Interviewer: The target is a DJ-1/PfpI domain-containing protein from Bacillota: MKQRIALLVYPEFSLQEVGNLMALFRWYYDSPTDIISTDLSPVRSEEGVLVVPDKTTSGFKVEDYDCLILPGISDIRLSLDNHKLIQFLSELKNHPDFLIGAICSGPIFYQWLAY

The starting minibinder is: SRFLKRFAKTLHDLVVDEDPDRPPEDIPPIDFYLPGEPDEPVSFLYTYDPDDDDGKPKRTLSITVGGETFEFSRDNTSGFDKVLDLLEN

Where do they meet?

Designer: The binder's first helix lies against a largely hydrophobic target surface that includes L21, L24, F25, Y29 and L99. A loop then leads into the binder's first strand, which pairs with the backbone of target I100 and A102. All these structures are model-generated, and the effects on binding are predicted from them, not measured.

Interviewer: The first round makes R6T and F32W in the binder. Helix residue R6 touches target Y29 and hydrogen-bonds to its backbone, while strand residue F32 rests on target L99 and G101. What happens?

Designer: By the model, binding is about as likely, so the start remains the reference, the design we build on. T6 loses the hydrogen bond, and W32 adds target C67, I69 and I100. The effects may cancel, or both may be small.

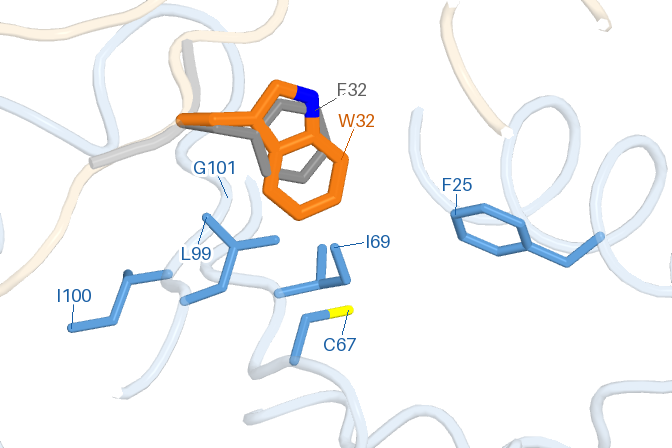
F32W near target C67, I69 and L99, with the old side chain gray, the new one orange and the target blue. Only one of the repeated predictions is pictured each time, with dashes for its possible hydrogen bonds; some don't hold up in repeat predictions, and the text doesn't count them.

Interviewer: What about F32L with F3W? F3, in the helix, sits among target I5, F25, Y29, D66, C67 and L99.

Designer: That design is far less likely to bind, by the model. W3 loses target Y29, L32 loses target L99, and other helix contacts disappear. Tryptophan may displace the helix, or leucine may underfill its space.

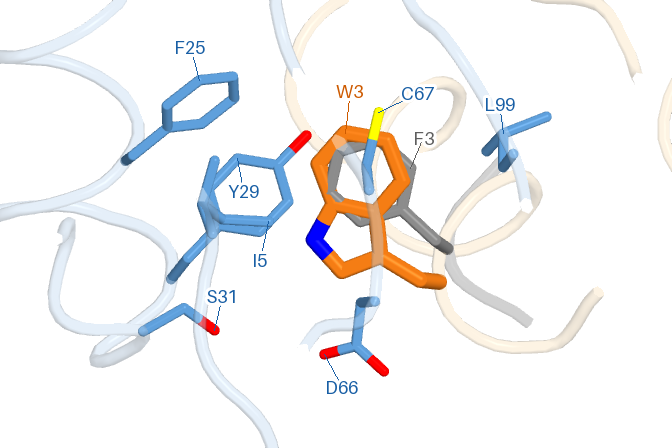
F3W among target I5, F25, Y29 and L99.

Interviewer: Next come F32Y and L34Q. L34, just past the strand, leans on target D97 and L99.

Designer: The predicted chance of binding hardly moves. Y32 keeps phenylalanine's partners, and Q34 trades target L99 for a hydrogen bond to the D97 backbone, possibly an even exchange.

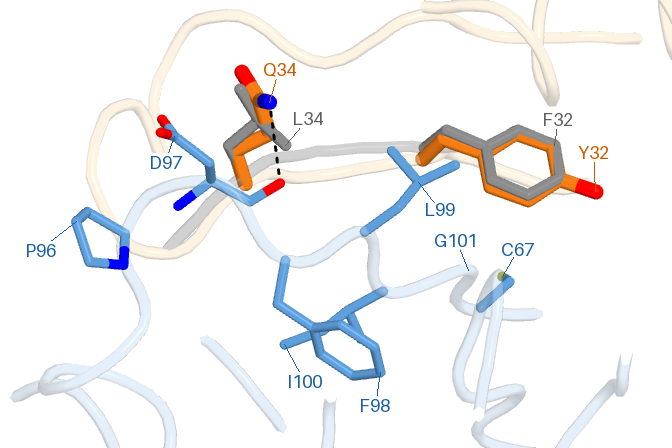
F32Y and L34Q beside target D97, L99 and G101.

Interviewer: And Y33I? This strand tyrosine pairs its backbone with target I100 and touches both I100 and P107.

Designer: The model finds it about as likely to bind. I33 loses side-chain contact with target I100, but keeps the backbone bond and P107, which may suffice.

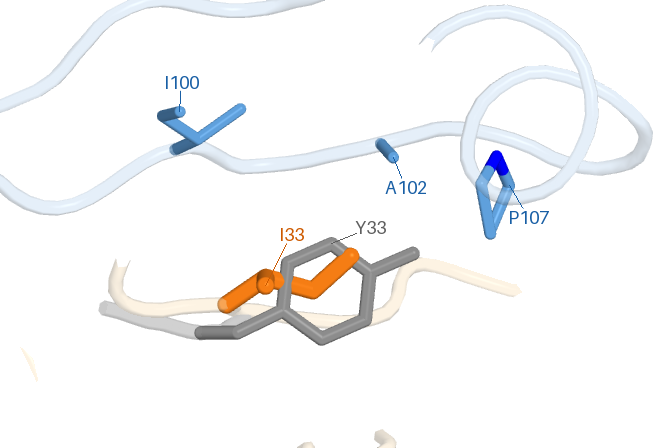
Y33I with target I100, A102 and P107.

Interviewer: What does Y33F do at the same spot?

Designer: It is more likely to bind, by the model, and becomes the reference. F33 retains target I100 and P107 and adds A102 and Y110, although binder R6 and P29 lose hydrogen bonds. Dropping the hydroxyl probably lets the ring settle into a nonpolar patch that isoleucine cannot span.

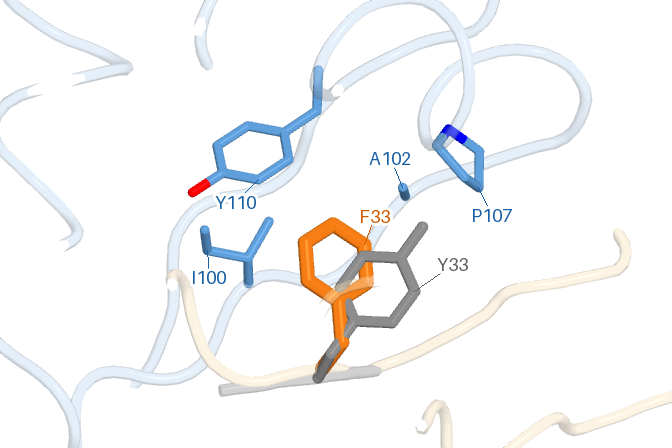
Y33F with target I100, A102, P107 and Y110.

Interviewer: With F33 carried forward, how does S1K fare? The binder's first residue only grazes target L99.

Designer: Binding becomes less likely in the model. K1 contacts target L99 and hydrogen-bonds to the D97 backbone, so the contacts don't explain the decline.

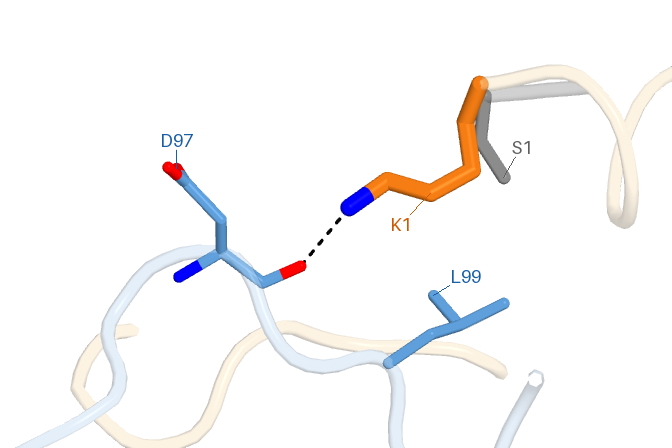
S1K near target D97 and L99.

Interviewer: Now F7Y and D31Y. F7, in the helix, meets target L21, L24, F25 and Y29. D31, in the strand, pairs with target A102 and touches P107.

Designer: The prediction is level with the reference. Y7 keeps the same partners, suggesting room for a hydroxyl, and Y31 adds target C104 without evident benefit.

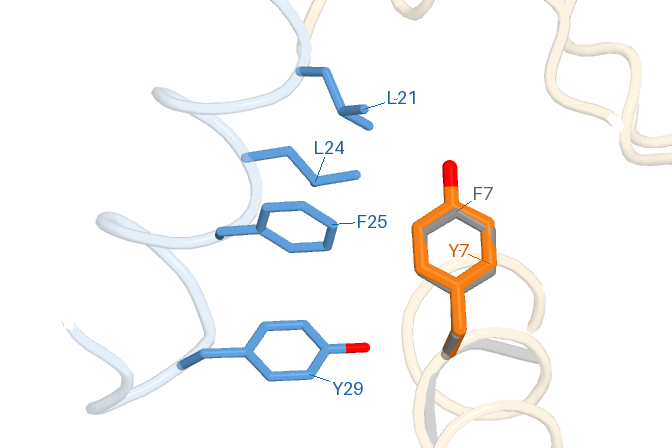
F7Y among target L21, L24, F25 and Y29.

Interviewer: What about R6K, where the arginine now simply rests against target Y29?

Designer: It is no more or less likely to bind, by the model. Lysine also lies against Y29, presumably using its similar hydrocarbon stem.

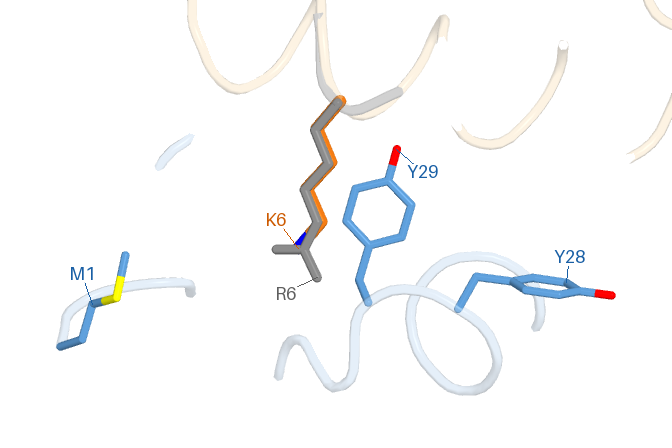
R6K beside target Y28 and Y29.

Interviewer: Then T10I and D31N. T10 faces target Y28 and Y29 from the helix, and D31 has its A102 and P107 contacts.

Designer: The modelled likelihood stays about the same, as do both residues' partners. Position 31 bonds through its backbone, which may explain why it accepts different side chains.

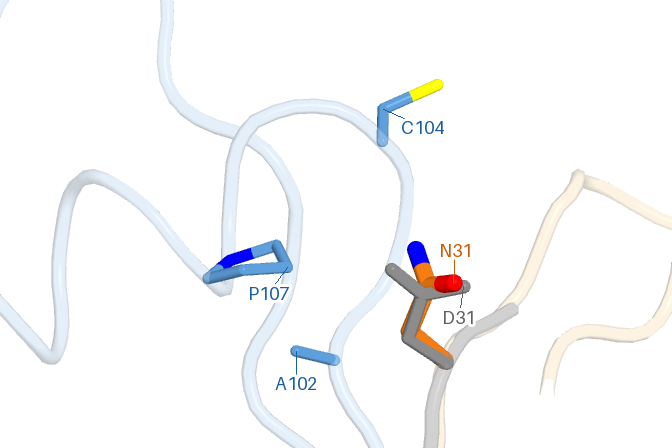
D31N with target A102, C104 and P107.

Interviewer: L34D puts a charge where leucine touches target D97 and L99. How does that go?

Designer: Binding is predicted to be about as likely. D34 only brushes target P96, F98 and L99, so leucine's packing seems dispensable.

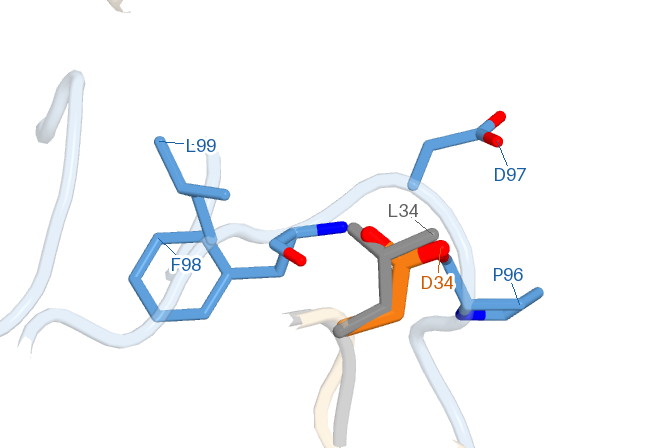
L34D near target P96, D97, F98 and L99.

Interviewer: And F3V alone, replacing the ring that sits among target I5, F25, C67 and their neighbours?

Designer: The model sees little difference. Valine retains only target D66 and L99, so the ring's many contacts apparently overstate its importance.

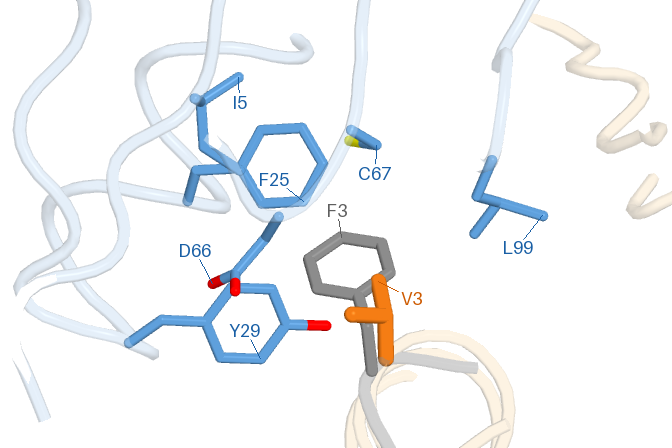
F3V with target I5, F25, D66 and L99.

Interviewer: D26E lengthens a loop residue whose backbone hydrogen-bonds to target N20.

Designer: That leaves the computed chance of binding essentially unchanged. The bond persists, as one might expect when the side chain takes no part in it.

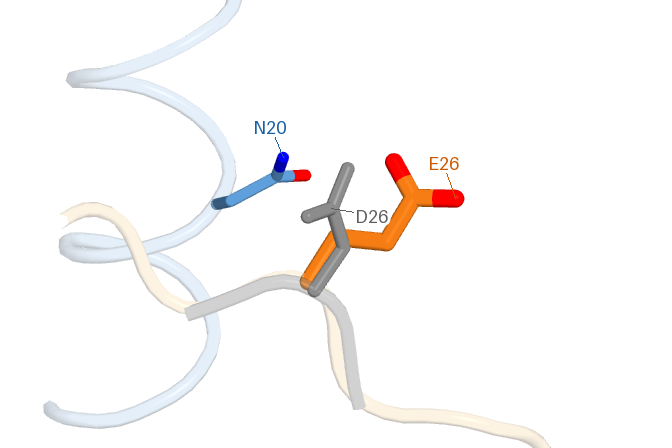
D26E beside target N20.

Interviewer: Suppose R6K comes with D26S, at those same contacts with target Y29 and N20?

Designer: The pair is as likely to bind as the reference, by the model. Both contacts survive, suggesting that position 26 needs no negative charge.

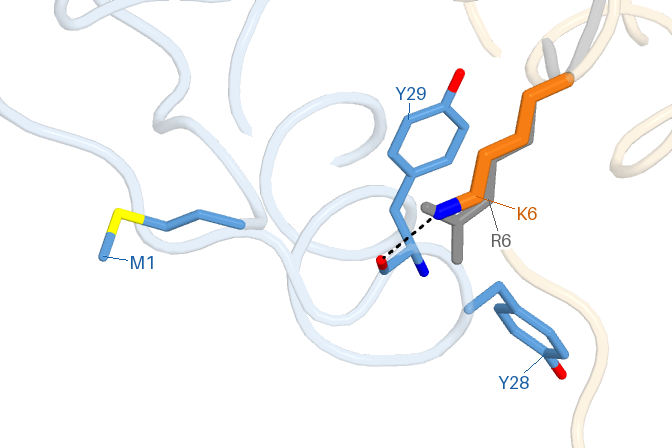
R6K near target M1, Y28 and Y29.

Interviewer: This round combines F3Y, in the pocket by target F25, with P35Y. P35 is in a loop against target L92, K93, P96 and I100, and its backbone bonds to Y110 and Y115.

Designer: The model makes binding far less likely. Y3 loses target F25 and Y29. Y35 reaches target Y110 and L113 but loses P96 and both hydrogen bonds. Since F3V sheds those aromatic contacts harmlessly, I suspect a disturbed loop or crowding at position 3, though neither change is isolated.

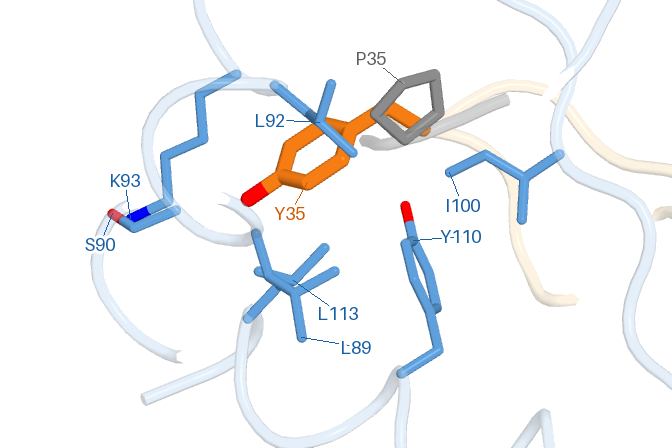
P35Y among target L92, K93, I100, Y110 and L113.

Interviewer: What of L4I, where the helix touches target L99?

Designer: Predicted binding holds steady. I4 scarcely reaches L99, so that contact is probably minor.

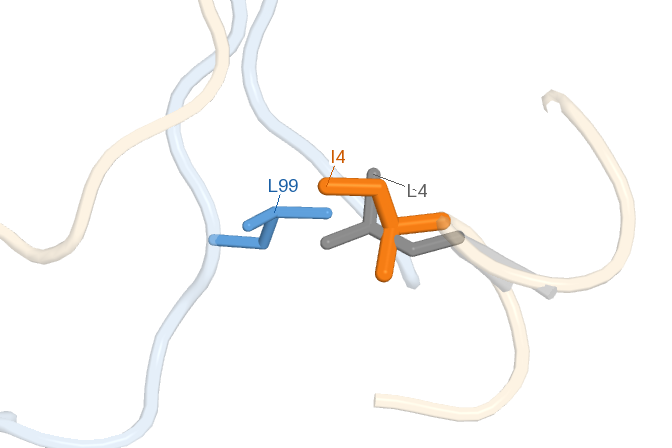
L4I beside target L99.

Interviewer: R6H and L14I both alter the helix, where R6 meets target Y29 and L14 meets target Y28.

Designer: In the model, it is a tie with the reference. Each keeps its partner, and these tyrosines seem to accept varied neighbours.

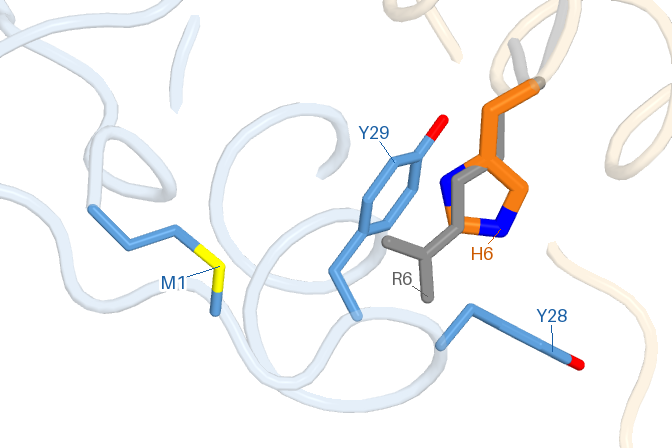
R6H with target Y28 and Y29.

Interviewer: How about P24L and P29L, in the loop before the strand? P24 has no stable target contact, and P29 just skims target A102, I103 and C104.

Designer: Together they make binding more likely, by the model, and this becomes the reference. Binder L24 nestles against target N20, L24 and W27, while binder L29 forms a backbone bond with target C104. Binder T10 and L11 also gain contact with target L24. Added hydrophobic burial and a freer backbone may both help, but the credit can't be divided.

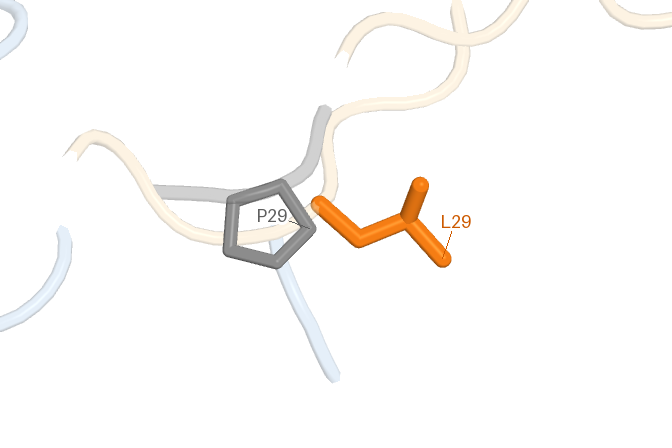
P29L, with no target residue close enough to be drawn.

Interviewer: On that reference come L14I and E25G. L14 touches target Y28, and the backbone of loop residue E25 bonds to target N20.

Designer: The design is about equally likely to bind, by the model, so neither change is kept. Both contacts remain, and the glutamate side chain appears unnecessary.

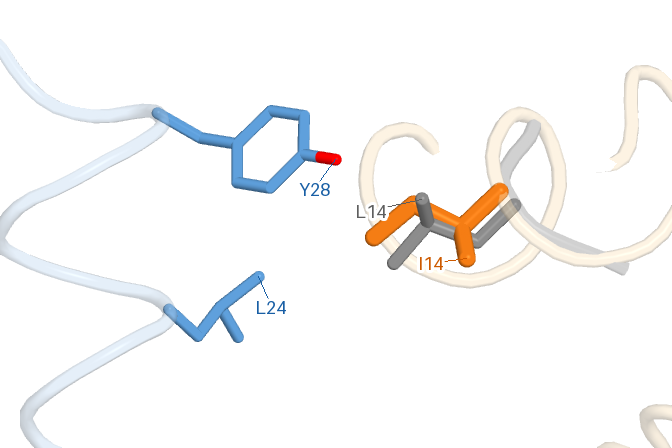
L14I near target L24 and Y28.

Interviewer: Which design comes out best overall?

Designer: The one carrying P24L, P29L and Y33F. By the model, it is far more likely to bind than the start, and its interface is predicted with confidence: SRFLKRFAKTLHDLVVDEDPDRPLEDIPLIDFFLPGEPDEPVSFLYTYDPDDDDGKPKRTLSITVGGETFEFSRDNTSGFDKVLDLLEN

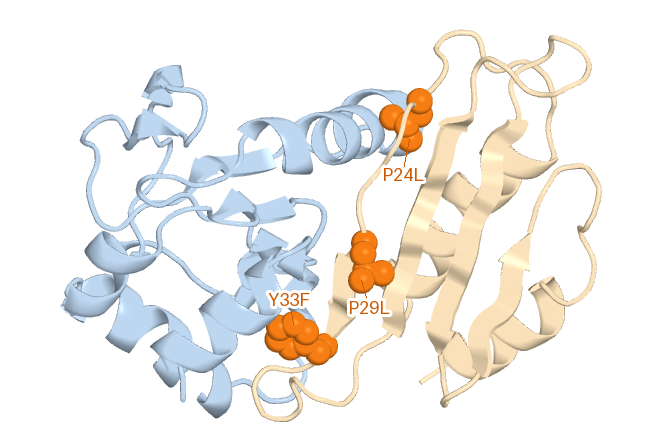
The final complex, with the target pale blue, the binder pale orange and the changed side chains as orange spheres.

Interviewer: So what does this target want from a binder?

Designer: The predictions favor a hydrophobic helix face, with an aromatic residue at binder position 7 against target L21, L24 and F25, plus backbone pairing along target I100, A102 and C104. On the binder, they prefer phenylalanine at 33 to tyrosine or isoleucine, and leucines at 24 and 29, taken together, to prolines. Positions 6, 26, 31 and 34 tolerate variety.

They disfavor lysine at 1, and larger rings at 3 when combined with leucine at 32 or tyrosine at 35. The cautious choice is therefore phenylalanine or valine at 3, an aromatic ring at 32 and proline at 35.